The target is a 2Fe-2S ferredoxin from Hyphomicrobiales.

Target sequence: MTRLIVTAGDGTRHEVEAADGLSLMEALRPLDIGIAGECEGSAACASCHVWVADAWIARLPEPEDAEADMLDCAFNTRAGSRLSCQLRVGPELEGLEVTVPHA

Starting minibinder sequence: SRLWRLAERAFNELMRFIRRHAGFPGEVDRVVRLFRARGNAKELHEETEKLYVLAYKRLVARGSKDAPELKRLYRRAMKLIKELMLRQERAAAQ

Folding the sequences together gives this model.
């Protein structure tokens, strides 16, 4: 189990214990806070888009080309933007902080 | 404006492609009406993405070779709609 910290678009903070091996999207989607995952993790859409906290950006693997291409056309992007379906829950993500993108 | 015309062309190409290769004629009609109303670019972006995902998933499930082209048309249309939204926001801030 890995502990994740998710801030919803309204500022509400959630602490989540997620099974290792899940995608980050799969861990967050049950919270019903705007992570839809409509393309089921295929990186063909941006409905699983999250902002990763600044402290975490360099600790994560670089986006693969498919993720980067889709983020290029996504709404509300910033430096920490990632597709949560492309990140895998495991011990290296203990305490990860993400925010659901908002205007 | 020139940006609007480029976005309209790309959007129409995307919608025609979806209708022809994936279907969803009711959803296509609804999203086209949303585009023509020239309202909220954010809403348009969101609704277009929902329709695109439905179409993409259908083409992939069928093993269709059209799925990569659908993705290309989607990305082009969304880049232009994103640019329109950013310009609308800058104009409103003036």
């Amino acid at each position: 189990m890995t502990r994740l910290i998710v801030t919803a678009g309204d500022g509400t903070r959630h602490e989540v214990e997620a099974a290792d091996g899940l995608s980050l999207m799969e861990a967050l989607r049950p919270l019903d806070i705007g992570i839809a995952g409509e393309c089921e993790g295929s990186a063909a859409c941006a409905s699983c888009h999250v902002w990763v906290a600044d402290a975490w950006i360099a600790r994560l693997p670089e986006p693969e080309d498919a993720e980067a291409d889709m983020l290029d056309c996504a709404f509300n992007t910033r430096a920490g933007s990632r597709l949560s379906c492309q990140l895998r829950v495991g011990p290296e993500l203990e305490g990860l902080e993400v925010t659901v993108p908002h205007a | 404006s020139r940006l609007w015309r480029l976005a309209e062309r790309a959007f129409n190409e995307l919608m025609r492609f979806i209708r022809r290769h994936a279907g969803f004629p009711g959803e296509v009609d609804r999203v086209v009406r949303l585009f023509r109303a020239r309202g909220n670019a954010k809403e348009l972006h969101e609704e277009t993405e929902k329709l695109y995902v439905l179409a993409y998933k259908r083409l992939v499930a069928r093993g269709s070779k059209d799925a990569p082209e659908l993705k290309r048309l989607y990305r082009r249309a969304m880049k232009l709609i994103k640019e329109l939204m950013l310009r609308q926001e800058r104009a409103a801030a003036q």

All structures and binding effects here are computed, not measured.

## Round 1: R75V

Binder R75, on helix 4, hydrogen-bonds to the backbone of target D69 and lies against D69, M70 and C73. Compared with the start, the binder carrying R75V shows essentially no change in predicted affinity. Valine only grazes those residues, but binder K79 gains a salt bridge to target D69, which may compensate. The start remains the working design.

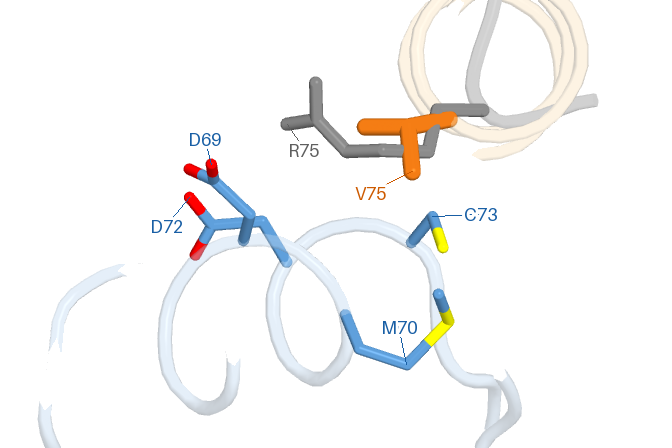
R75V beside target D69, M70, D72 and C73, with the old side chain gray, the new one orange and target residues blue. In every panel, a dashed line is a polar contact in that particular model; some don't hold up in repeat predictions, and the text doesn't count them.

## Round 2: E49I, Y56H, M78W

On helix 3, binder E49 hydrogen-bonds to the target's A46 backbone and Y56 rests on target A44; on helix 4, M78 meets target C73. With all three substituted, predicted binding drops sharply. The variant cannot be placed reliably, so contacts offer no explanation, and it is dropped.

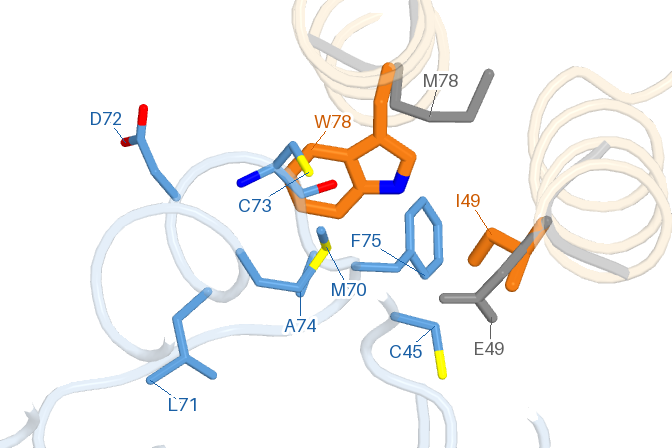
M78W and E49I laid onto the earlier design's pose, near target C45, M70, C73 and F75.

## Round 3: Y74Q

Binder Y74, on helix 4, only brushes target M70 and C73. With Y74Q, the modelled interaction is undermined, and no dependable arrangement emerges. The ring may support the interface more than its light contact suggests, so tyrosine stays.

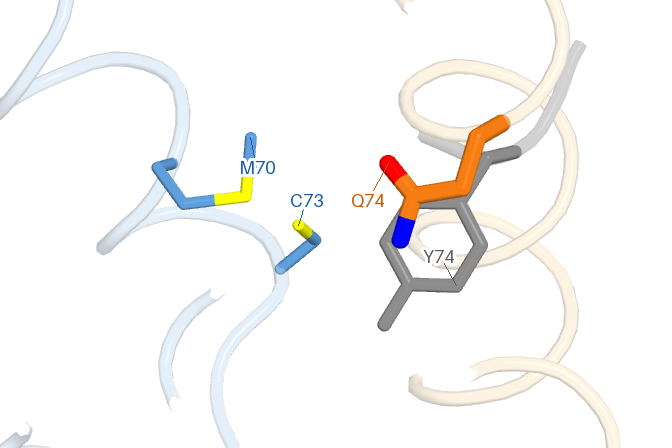
Y74Q with target M70 and C73.

## Round 4: V53A, Y56H, M85L

Binder V53, on helix 3, sits against target E38 and C45, Y56 against target A44, and M85, on helix 4, against target F75. Together the substitutions weaken predicted binding. The binder's placement becomes uncertain, no single change can be blamed, and none is kept.

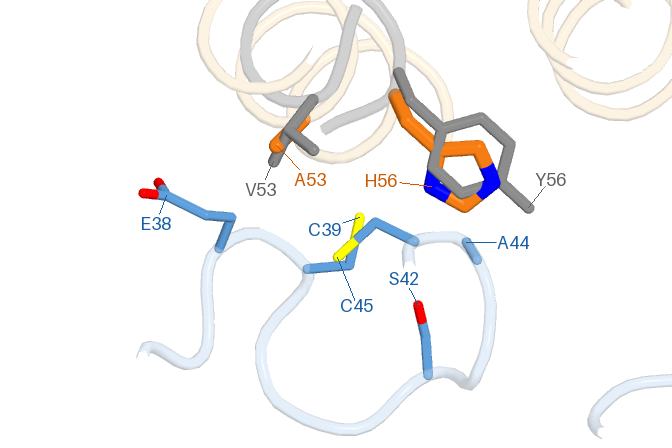
V53A and Y56H near target E38, C39, A44 and C45.

## Round 5: K42R, V53I, R75V

Binder K42, on helix 3, leans on target F75, V53 on target E38 and C45, and R75 on target D69, M70 and C73. Relative to the working design, this variant shows a gain in predicted affinity, and all three substitutions are carried forward.

Binder R42 and I53 keep the same partners, while V75 again loosens its contacts as K79 reaches target D69. Since R75V alone is neutral, fuller packing by arginine or isoleucine is a plausible cause, though neither is tested separately.

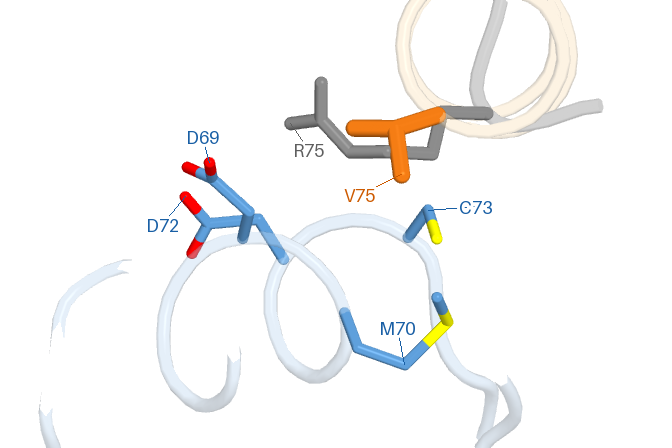
R75V with target D69, M70, D72 and C73.

## Round 6: Y52F, Y56W, V75W

Binder Y52 and Y56, on helix 3, both touch target A44, with Y52 also hydrogen-bonding to its backbone; V75 skims target D69, M70 and C73. Predicted binding goes down steeply with this set, which is discarded. There is no trustworthy bound model, so a lost hydroxyl and crowding by tryptophan are only possible explanations.

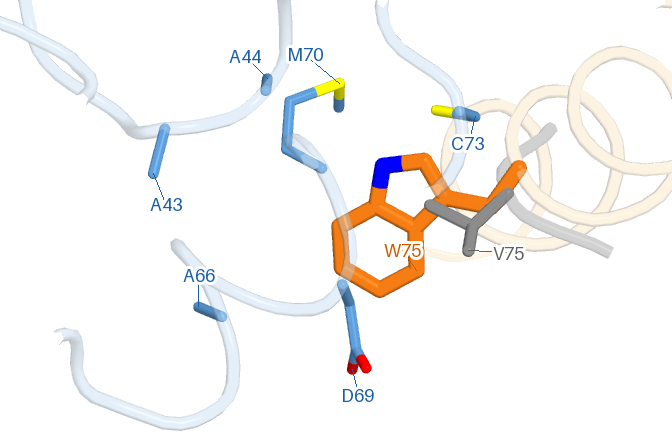
V75W among target A44, D69, M70 and C73.

## Round 7: K79N

Binder K79, on helix 4, forms salt bridges with target D69 and D72. Due to K79N, the computed interaction is undermined. Asparagine makes only glancing contact with target D72 and C73. This acidic patch probably needs a long, positive side chain, and lysine is retained.

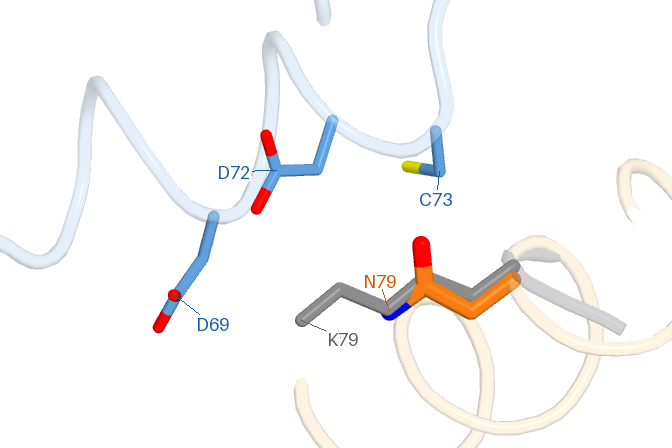
K79N facing target D69, D72 and C73.

## Round 8: R42M, H45V, K57H

On helix 3, binder R42 and H45 contact target F75, H45 hydrogen-bonds to the target's C73 backbone, and K57 forms a salt bridge with target E38. The combination weakens predicted binding and is set aside.

Binder M42 and V45 still reach target F75, and H57 touches target E38 and bonds to its backbone. Losing the C73 hydrogen bond, the salt bridge or both could account for the decline.

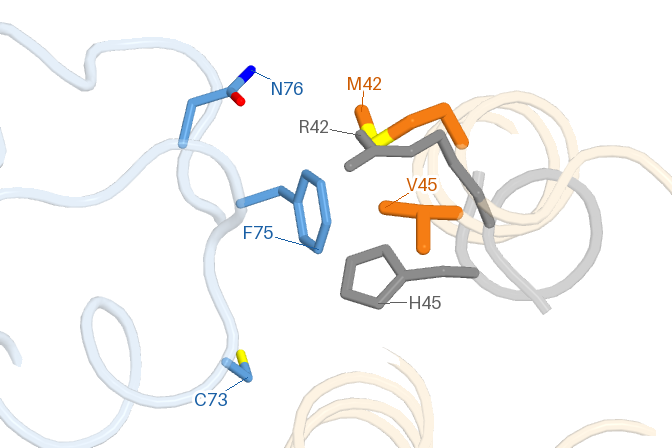
H45V and R42M beside target C73, F75 and N76.

## Round 9: E46R

Binder E46, on helix 3, lies against target F75. Compared with the working design, the E46R variant shows about the same predicted affinity. Arginine scarcely reaches the ring, suggesting that this contact is peripheral. Glutamate stays.

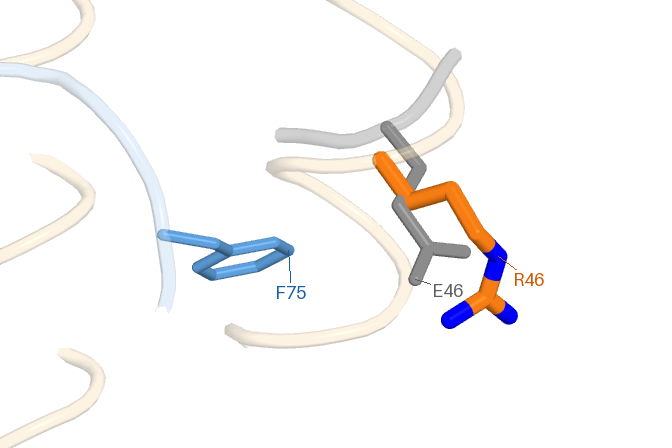
E46R next to target F75.

## Round 10: K71H, K82S, M85V

On helix 4, binder K71 touches target A44 and M70 and hydrogen-bonds to the A43 backbone. Binder K82 rests on target C73 and bonds to T77 and the D72 and A74 backbones, while binder M85 meets target F75. Predicted binding goes down with the three substitutions, so none is adopted.

H71 retains only target A44, V85 still meets target F75, and S82 contacts that ring and bonds to the target's C73 backbone. Losing the K82 network is a likely contributor, though this round does not isolate it.

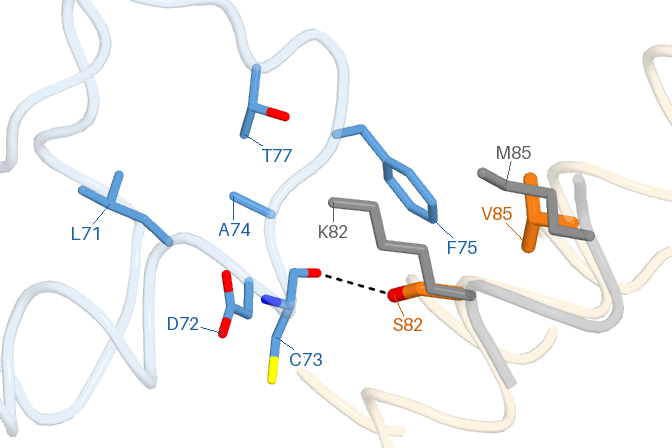
K82S and M85V with target D72, C73, A74, F75 and T77.

## Round 11: K82D

Here binder K82, with its hydrogen bonds to target D72, A74 and T77, changes alone. The predicted interaction suffers as a result. Aspartate hardly touches target D72 and C73, probably because it is short, cannot donate hydrogen bonds to backbone carbonyls, and brings negative charge near D72. Lysine remains.

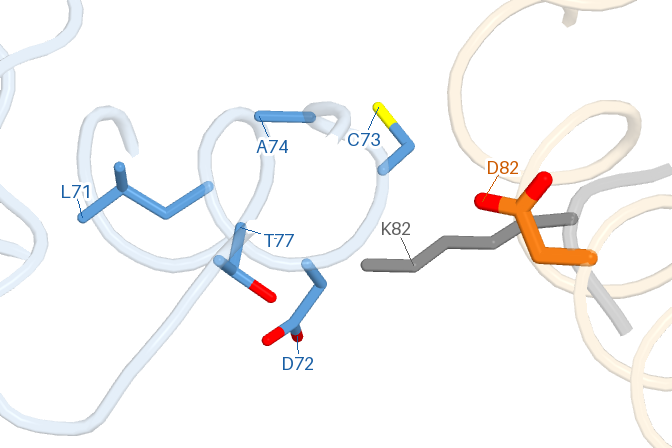
K82D near target D72, C73, A74 and T77.

## Round 12: Y52H

Binder Y52 lies on target A44 and hydrogen-bonds to its backbone. Y52H has no appreciable effect on predicted binding. Histidine keeps the bond without the packing, and binder K82 loses its bond to target T77. The backbone bond may be what counts most at position 52. The working design keeps tyrosine.

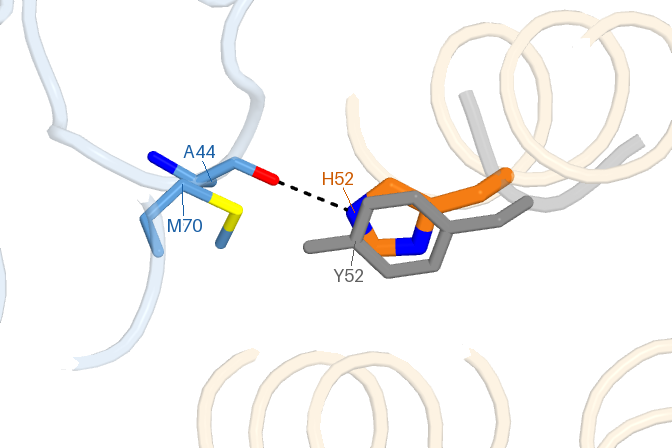
Y52H with target A44 and M70.

## Round 13: Y56S

Binder Y56 covers target A44. Against the working design, the binder carrying Y56S shows a loss of predicted affinity. Serine makes no lasting target contact, and binder K79 loses its salt bridge to target D69. Serine seems too short to reach this loop, so tyrosine is kept.

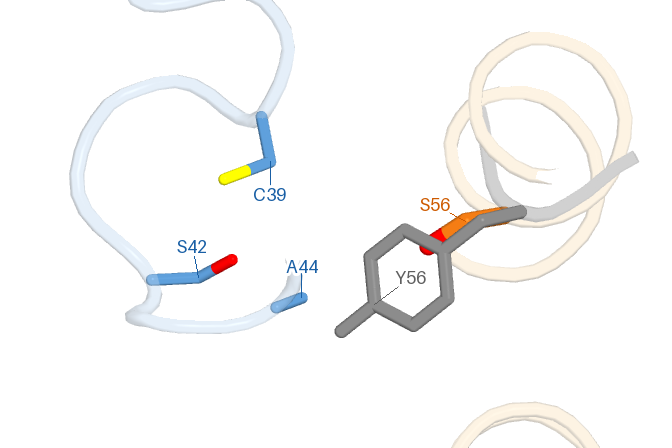
Y56S opposite target C39, S42 and A44.

## Round 14: M85A

Binder M85 presses against target F75. With M85A, predicted binding goes up substantially, and alanine joins the working design.

A85 still contacts target F75, binder L86 now does too, and binder V75 settles onto target C73, although K82 loses its bond to target T77. A smaller side chain may let helix 4 sit closer. Leucine and valine appear here only alongside other substitutions, so their own effects are unknown.

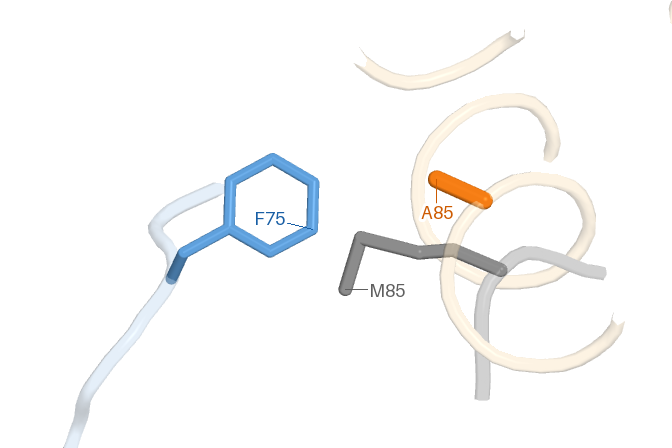
M85A beside target F75.

## Round 15: K71A

In the current working design, binder K71 lies against target A44 and M70. Due to K71A, the modelled interaction is reinforced, and the substitution is kept. Alanine has no persistent target contact, but binder V75 now rests on target D69. Trimming the lysine may help the helix settle, and alanine's preference for helices could also contribute.

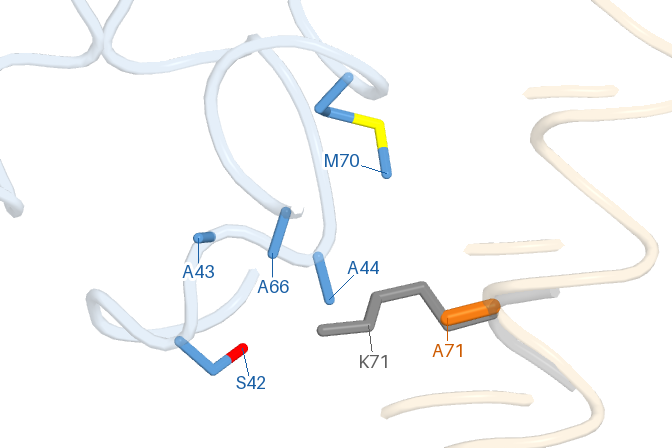
K71A near target A43, A44 and M70.

## Round 16: E49Y

Binder E49 now only grazes target A46. E49Y improves predicted binding and is adopted. Tyrosine hydrogen-bonds to target E38 and lies against E38 and C45, while binder I53 gains contact with target C39. The likely benefit is that a negative charge near an acidic target residue gives way to a ring that both fills space and donates a hydrogen bond.

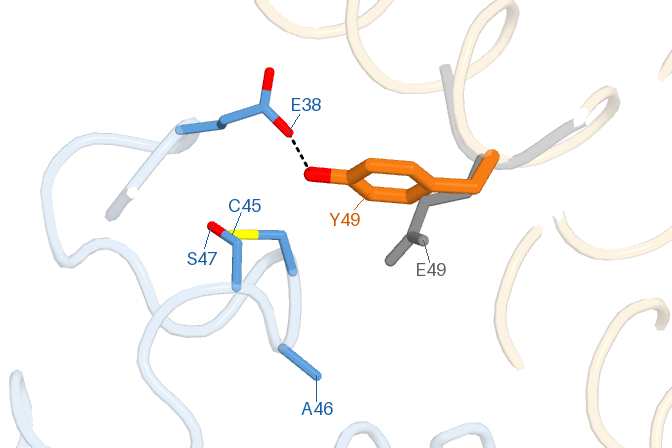
E49Y with target E38, C45, A46 and S47.

## What the predictions favor

The best design carries K42R, E49Y, V53I, K71A, R75V and M85A. It is predicted to bind far better than the start, with a confidently modelled interface.

Final sequence: SRLWRLAERAFNELMRFIRRHAGFPGEVDRVVRLFRARGNARELHEETYKLYILAYKRLVARGSKDAPELARLYVRAMKLIKELALRQERAAAQ

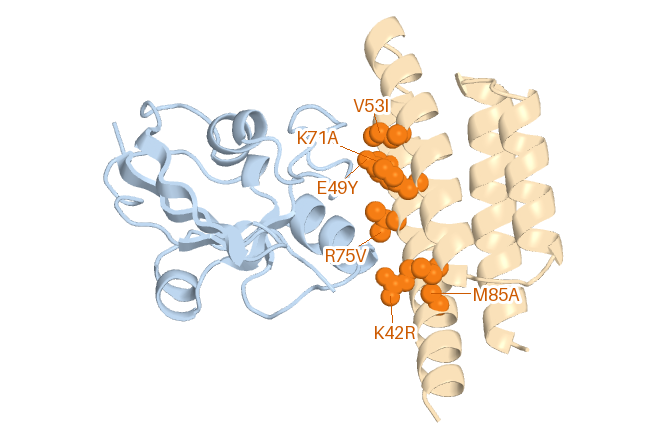
The whole final complex, with the target pale blue, the binder pale orange and side chains that differ from the start as orange spheres.

On binder helix 3, the predictions favor tyrosines at 49 and 56 against the target loop spanning E38 to C45, and a hydrogen-bonding ring at 52, either tyrosine or histidine. The best model also places binder R42 on target F75, H45 at the target's C73 backbone, and I53 and K57 at target E38, though these positions are tested only in groups.

On helix 4, they favor lysine at 79 for target D69 and D72, lysine at 82 for the target's D72 and A74 backbones, and tyrosine over glutamine at 74. Alanine is preferred at 71 and 85, where it seems to let binder V75 and L86 pack more closely. Positions 46 and 75 tolerate some change.

The predictions argue against shortening the side chains at 56, 79 or 82, putting an acid at 82, or making several bulky substitutions across the interface at once.